The binder covered a surface of UPF0145 protein C1880_03110, from the Terrabacteria group, where a methionine-rich helical patch bordered by charged side chains meets a neighbouring strand.

Target sequence: MIVTSADVVPGQNVQVLGLVRGNIVTSRHIGRDMMAGMKELVGGEIKSYTEMTDQARTVAEDRMIAEAERLGADAVVAMRFSSGSINPGTIEMLAYGTAVKFV

Starting binder sequence: GEEEEEEEEEEGETERERILRKLARQAKRMLAYIKREIEENPDANPRRVVQEAVNFFAIFFSAAVKKLEAAQ

Here is the predicted structure of the unmutated complex.
Amino acid sequence: MIVTSADVVPGQNVQVLGLVRGNIVTSRHIGRDMMAGMKELVGGEIKSYTEMTDQARTVAEDRMIAEAERLGADAVVAMRFSSGSINPGTIEMLAYGTAVKFV
Amino acid sequence: GEEEEEEEEEEGETERERILRKLARQAKRMLAYIKREIEENPDANPRRVVQEAVNFFAIFFSAAVKKLEAAQ
């Protein structure tokens, strides 16, 4: 699956299949034991927050790609990430874009 | 539960084996968290408790996979 922030795939004519999205919602306060596992895996508190954010983007993107695959897409164009607080202590990472089929 | 952390210095343990061991431990922590939160908070929404824990584990799992790929 081609995934790009560009509006086009060079050399390809496309049929738009629709908007696709994937997200993950996580609590900043999941508890000491769960966070300790992450810190242990990545080697430190600051690295754990960075890795959590990086992997949240990966999970959100993978979920978006799974939706595009269900539509029979060849690519997702105009792809963007968005993040924000749903409420205090709860963060969403969103990936979205336009699923297209090569014609 | 309050299981002791497994000993980190396993002689002969590969990086892949270490990562898989930590993944298994994190799964146990997730289940313990879910059980504790539901039992200690009778008014808690069980769906939200499970979703939070599973989402955190998904992020942990993704990080562990990245490290497994790098260890090859």

The 72-residue minibinder used mainly its second and third helices. Its Phe56, Ile59 and Phe60 lay on the patch, and its Asn55 met the strand. All structures and effects on binding here were computed, not measured.

## Design 1

R18L+N55R+K66E replaced the binder's Arg18, which grazed target Glu40; Asn55, which touched target Ile24 and hydrogen-bonded to the Val25 backbone; and Lys66, paired with target Glu51. It was predicted to bind far more weakly than the start.

No reliable pose emerged. Like charges may have been to blame, with the new arginine near target Arg63 and the glutamate near target Glu51.

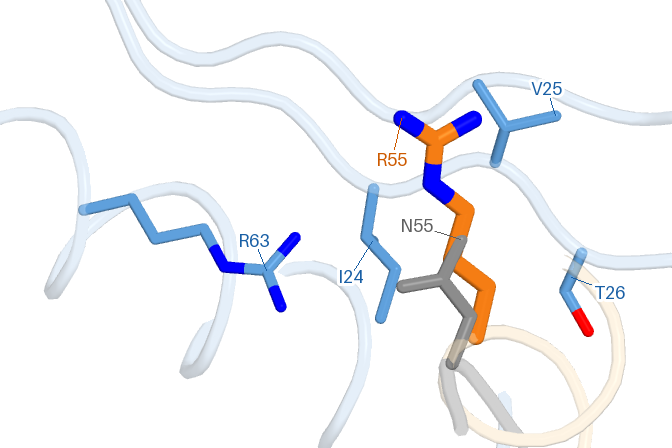
N55R laid onto the earlier pose near target Ile24, Val25 and Arg63, with the old side chain gray, the new orange and target residues blue. The close-ups each come from a single predicted structure, whose polar contacts are dashed; the text counts only contacts that most of the models share.

## Design 2

Q51R+N55D changed the binder's Gln51, which had no steady contact, and Asn55 at the target strand. Against the start, it likely won on predicted binding, and became the best design so far.

Binder Asp55 kept the backbone hydrogen bond and added a salt bridge to target Arg63, while Arg51 brushed target Val25. The charge pair was the plausible gain, though neither mutation was tested alone.

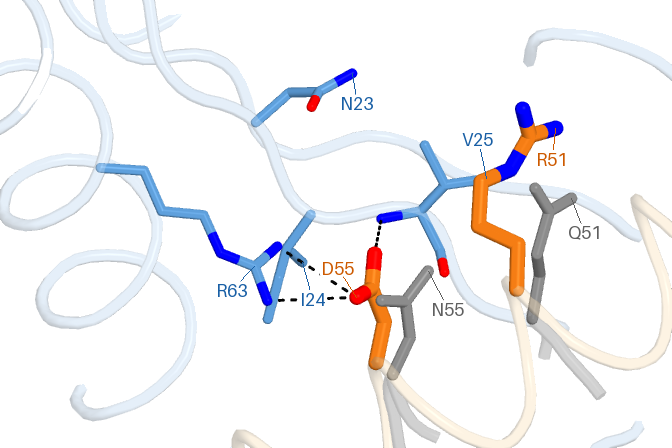
N55D and Q51R beside target Asn23, Ile24, Val25 and Arg63.

## Design 3

F56D+A58G+I59L+F60Q altered the binder's third helix. Phe56 had touched target Ile30, Met34, Met35 and Met52; Ala58 skimmed target Val59 and Arg63; Ile59 met target Ile24, Met52 and Ala56; and Phe60 covered target Gly37, Met38 and Leu41. The mutations were predicted to destabilize the complex severely.

The binder could not be placed with confidence. Polar groups probably made poor substitutes for two rings on a greasy surface.

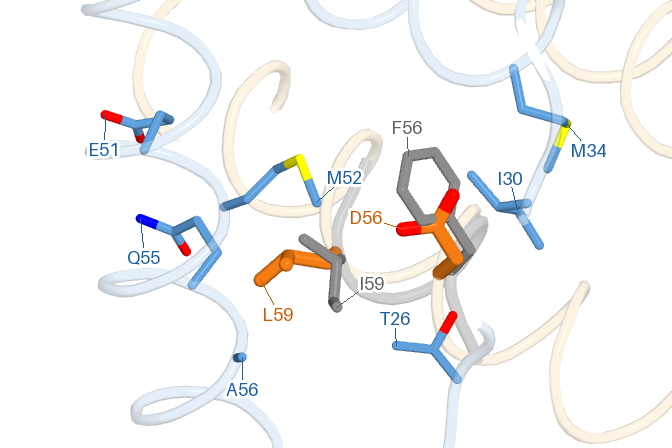
I59L and F56D laid onto the earlier pose near target Ile30, Met34, Met52 and Ala56.

## Design 4

R51K+F60W+A64M replaced the binder's Arg51, brushing target Val25; Phe60, over target Gly37, Met38 and Leu41; and Ala64, just reaching target Leu41. It was predicted to bind more weakly than the best design so far.

Binder Trp60 kept the ring's contacts and hydrogen-bonded to the target Gly37 backbone, and Met64 met target Leu41. However, binder Lys51 sat near target Arg63, and binder Lys22 lost target Leu41. Repulsion or crowding may have outweighed the gains.

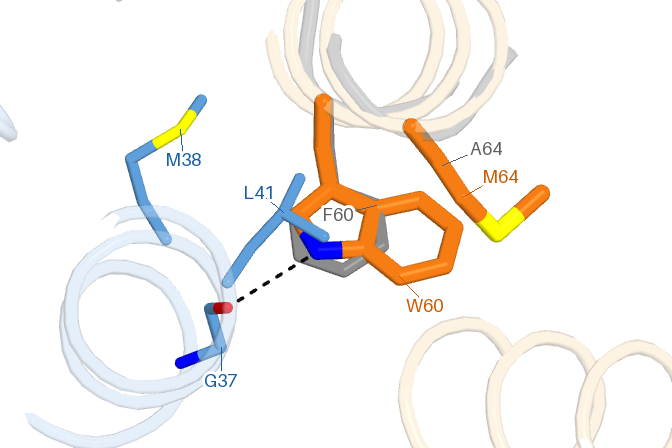
F60W and A64M beside target Gly37, Met38 and Leu41.

## Design 5

K22L+S62A+A63M+K66R changed the binder's Lys22, against target Leu41 and paired with Glu40; Ser62, hydrogen-bonded to target Gln55; and Ala63 and Lys66, both at target Glu51. It likely won on predicted binding, and all four mutations were carried forward.

Binder Met63 reached target Met38, Val42, Glu51, Met52 and Gln55, apparently filling space that alanine had left empty. Binder Leu22 and Ala62 kept their packing without the polar bonds, and Arg66 paired with target Asp54. Methionine's broad contact was the likeliest contributor, but was not isolated.

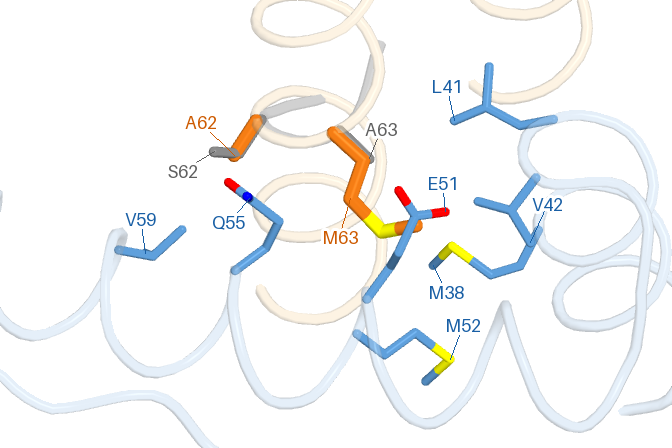
A63M and S62A among target Met38, Val42, Glu51, Met52 and Gln55.

## Design 6

R18H+L22A+E52D+I59T shortened the binder's Arg18, bonded to the target Glu40 backbone; Leu22, on target Glu40 and Leu41; Glu52, on target Ser27; and Ile59, on target Ile24, Met52 and Ala56. The modelled complex was greatly destabilized.

Binder His18 kept the hydrogen bond, but Ala22 hardly reached target Leu41, Asp52 left target Ser27, and Thr59 lost target Ile24 and Met52. Thinner hydrophobic packing probably accounted for the loss.

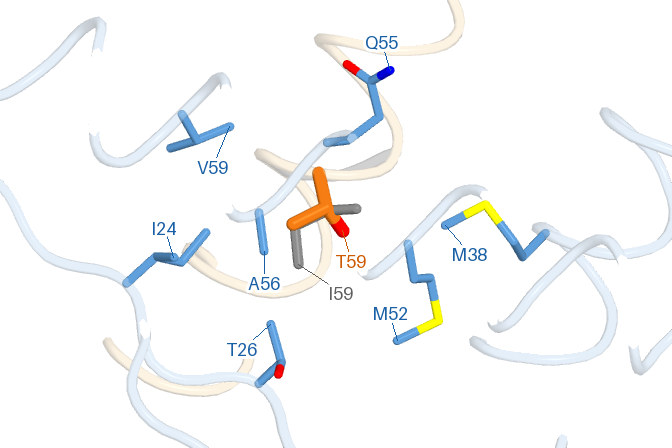
I59T near target Ile24, Met52, Gln55 and Ala56.

## Design 7

R29H+D55N+F60E+K67R replaced the binder's Arg29, loosely along the target helix; Asp55, paired with target Arg63; Phe60, on the patch; and Lys67, on target Leu41 and Val42. Predicted binding was far weaker than for the best design so far.

Binder Glu60 retained only target Met38, and Asn55 reduced the salt bridge to a hydrogen bond. Binder His29 touched target Asp33 and Arg67 paired with target Glu51, apparently too little compensation for losing a ring and a charge pair.

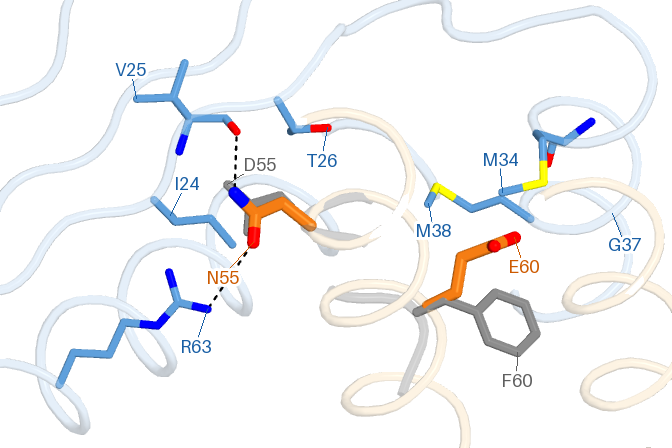
D55N and F60E with target Val25, Gly37, Met38 and Arg63.

## Design 8

E3P+I38L+E39R changed three binder residues with no steady target contact. It likely tied with the best design so far on predicted binding, and was not kept.

The replacements made no lasting contacts either, which probably explained the tie.

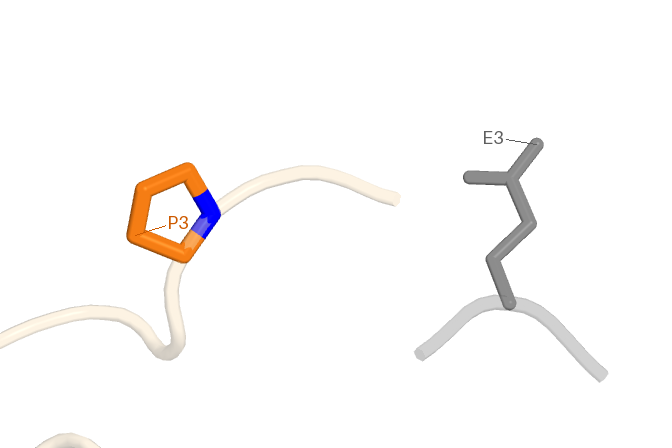
E3P, with the old binder laid onto the new pose and no target residue close enough to draw.

## Design 9

L22Y+R29S+M30G altered the binder's second helix, where Leu22 touched target Glu40 and Leu41, Arg29 skirted the target helix, and Met30 rested on target Met34. The mutations were predicted to destabilize the complex greatly.

Binder Tyr22 kept leucine's contacts, but Ser29 and Gly30 only grazed the target, and Arg18 lost its hydrogen bond. Glycine may have both uncovered target Met34 and loosened the binder's helix.

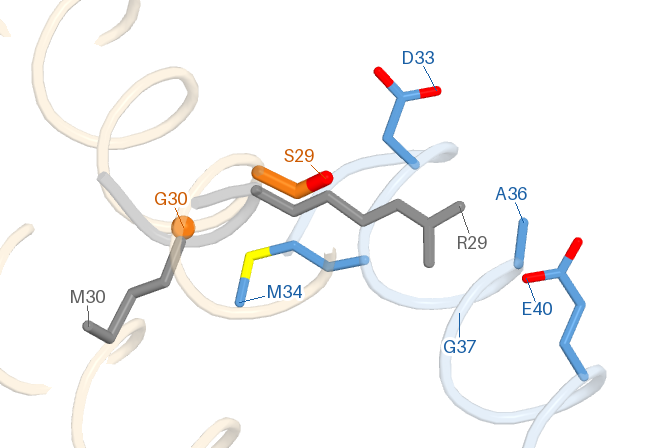
R29S and M30G opposite target Asp33, Met34 and Glu40.

## Design 10

I19V+A53M replaced the binder's Ile19, which just reached target Leu41, and Ala53, which skimmed target Ile30 and Met34. It was the weaker predicted binder beside the best design so far.

Both new side chains sat more closely against those same target residues, so the contacts did not explain the loss.

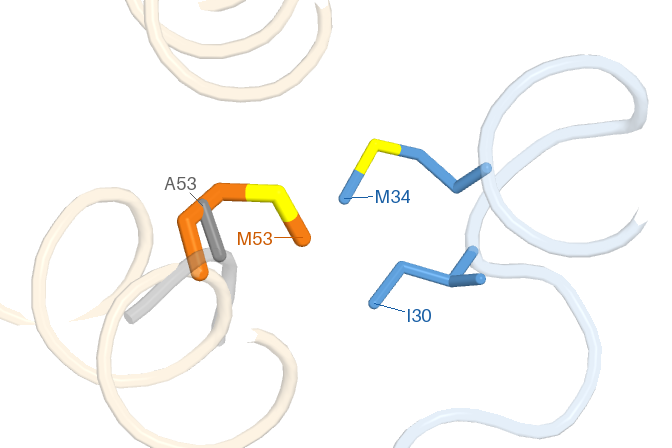
A53M beside target Ile30 and Met34.

## Design 11

D55F+A58D replaced the binder's Asp55, bonded to target Arg63 and the Val25 backbone, and Ala58, lightly touching target Val59 and Arg63. It likely lost heavily on predicted binding.

Binder Asp58 took over the salt bridge, while Phe55 lay against target Val25 and Thr90 without the backbone hydrogen bond. Binder Met63 also lost target Met52 and Gln55. Pairing with the target arginine was apparently not enough without a close polar fit to the strand.

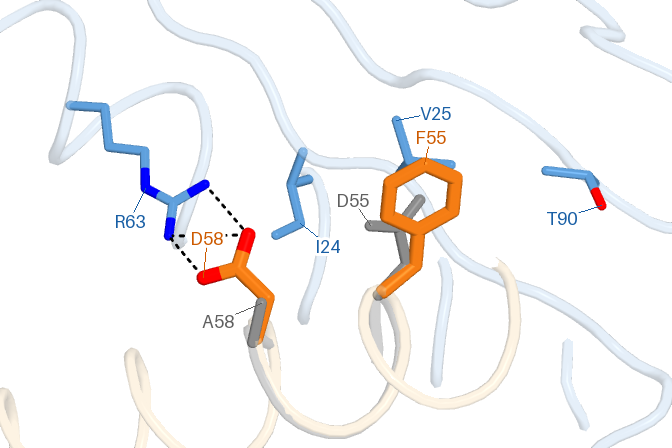
D55F and A58D near target Val25, Arg63 and Thr90, with the old binder laid onto the new pose.

## Design 12

R29Y+F56V changed the binder's Arg29, alongside the target helix, and Phe56, nestled among target Ile30, Met34, Met35, Met38 and Met52. The computed complex was much less stable.

Binder Tyr29 touched target Asp33, while Val56 held only target Ile30 and Met34. Valine, though hydrophobic, was probably too short to fill the methionine cluster.

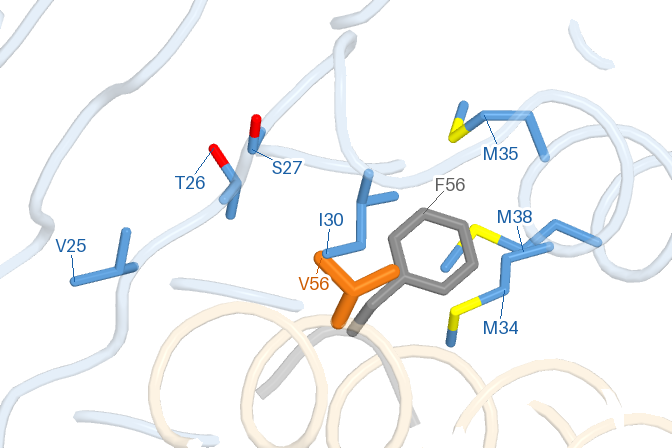
F56V near target Ile30, Met34, Met35 and Met38.

## Design 13

I19V+I59M+K67Y replaced the binder's Ile19, at the edge of target Leu41; Ile59, on target Ile24, Met52 and Ala56; and Lys67, on target Leu41 and Val42. It was predicted to bind about as well as the best design so far, which stayed in place.

Binder Met59 added target Thr26 and Gln55, Tyr67 kept lysine's contacts, and Val19 touched target Leu41, while Met63 lost target Met52. These sites seemed to tolerate substitutions that preserved their packing.

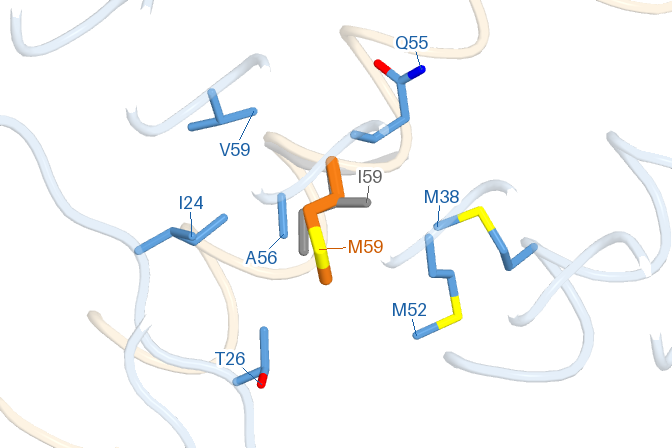
I59M among target Ile24, Thr26, Met52, Gln55 and Ala56.

## Design 14

Y33K+F56Y+M63R+A64R changed the binder's Tyr33, on target Ile30 and bonded to the His29 backbone; Phe56 and Met63, both on target Met38 and Met52; and Ala64, on target Leu41. It likely lost by a wide margin on predicted binding.

No dependable pose was found. Three new charges and a hydroxyl facing largely hydrophobic surface were probably costly to bury.

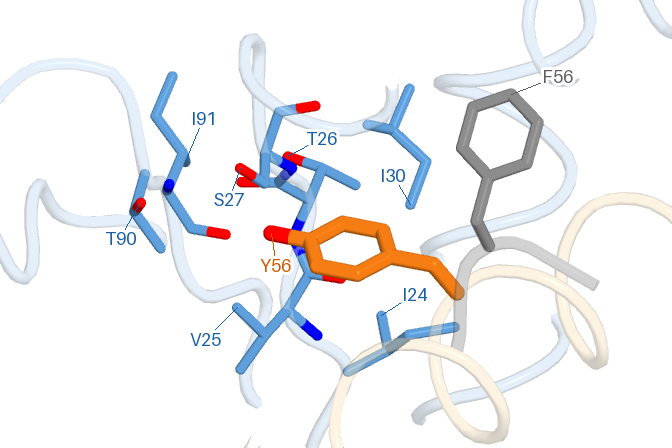
F56Y laid onto the earlier pose near target Thr26, Ser27 and Ile30.

## Design 15

I19V+M30F+Y33D+F60I replaced the binder's Ile19, Met30 and Tyr33, which met target Leu41, Met34 and Ile30 respectively, and Phe60, over target Gly37, Met38 and Leu41. The mutations were predicted to destabilize the complex sharply.

The pose was too uncertain to read. Isoleucine may have covered the target glycine less well than a flat ring, and aspartate was an unlikely partner for target Ile30.

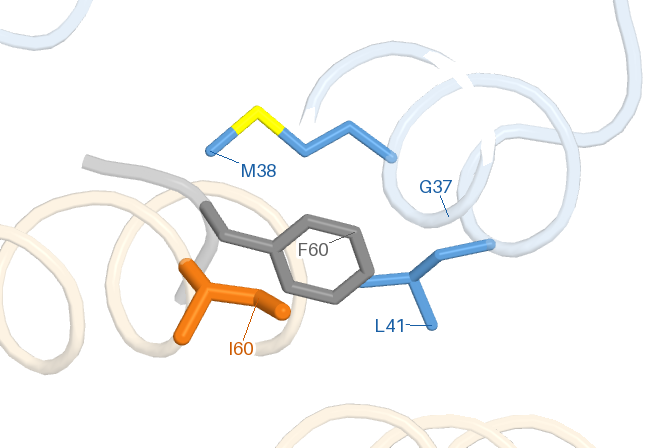
F60I near target Gly37, Met38 and Leu41.

## Design 16

D55E+A64K+R66Q changed the binder's Asp55, at the target strand and Arg63; Ala64, on target Leu41; and Arg66, paired with target Asp54. It was expected to bind far more weakly than the best design so far.

No trustworthy placement emerged. Glutamate may have been too long for aspartate's bonds, but a lysine against target Leu41 or the removed arginine could equally have mattered.

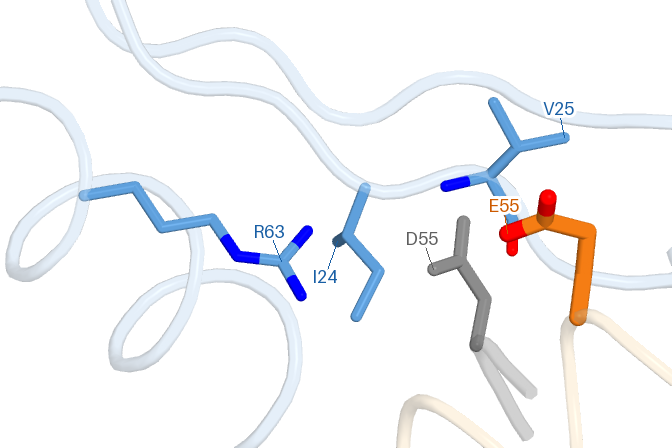
D55E near target Ile24, Val25 and Arg63.

## Design 17

N45D+R48I+E52I replaced the binder's Asn45 and Arg48, neither in steady contact, and Glu52, against target Ser27. It likely won on predicted binding, and became the best design so far.

Binder Ile52 touched target Ser27 and Thr90, Ile48 grazed target Asn87, Arg51 settled on target Val25, and Asp45 stayed clear. Extra nonpolar cover over the strands plausibly helped, although binder Met30 lost target Met34 and Arg66 lost its salt bridge.

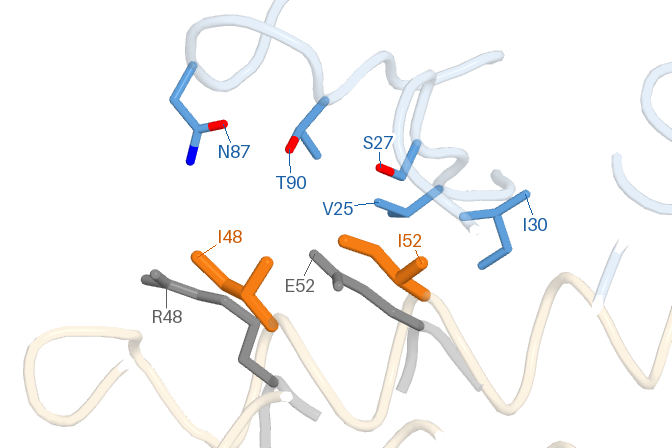
E52I and R48I near target Val25, Ser27, Asn87 and Thr90.

## Design 18

Y33R+F56Y changed the binder's Tyr33, on target Ile30 and Met34, and Phe56, in the methionine cluster. The mutations were predicted to destabilize the complex.

Binder Arg33 gained a salt bridge to target Asp33. Binder Tyr56 hydrogen-bonded to the target Ser27 backbone but left target Ile30, Met35, Met38 and Met52. The hydroxyl may have drawn the ring away from its hydrophobic seat.

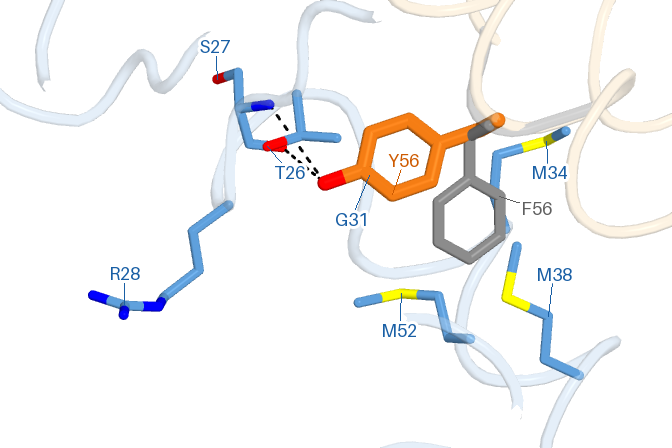
F56Y with target Ser27, Met34, Met38 and Met52.

## What the predictions favored

Design 17 was the best overall, with a confidently modelled interface and far better predicted binding than the start. It carried K22L+N45D+R48I+Q51R+E52I+N55D+S62A+A63M+K66R.

Final binder sequence: GEEEEEEEEEEGETERERILRLLARQAKRMLAYIKREIEENPDADPRIVVRIAVDFFAIFFAMAVRKLEAAQ

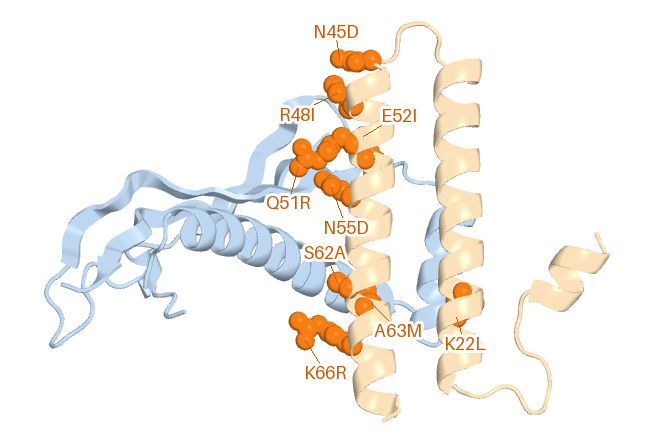
The whole final complex, with the target pale blue, the binder pale orange and side chains differing from the start as orange spheres.

The predictions favored a hydrophobic core on the binder's third helix: Phe56 in the target's methionine cluster, Phe60 over target Gly37, Met38 and Leu41, isoleucine or methionine at 59, and methionine at 63. At the target strand they favored a short acid, binder Asp55, bonded to both the Val25 backbone and Arg63, with binder Arg51 and Ile52 alongside. On the binder's second helix, Leu22 and Tyr33 covered the patch's margins, while Arg25 and Arg29 paired with target Glu40.

Mutations always came in groups, so individual preferences remained inferences. Still, every design that replaced binder Phe56 or Phe60, or exchanged Asp55, had weaker predicted binding. The predictions argued against charges on the hydrophobic patch, smaller side chains in the core, and trading buried packing for a new polar bond.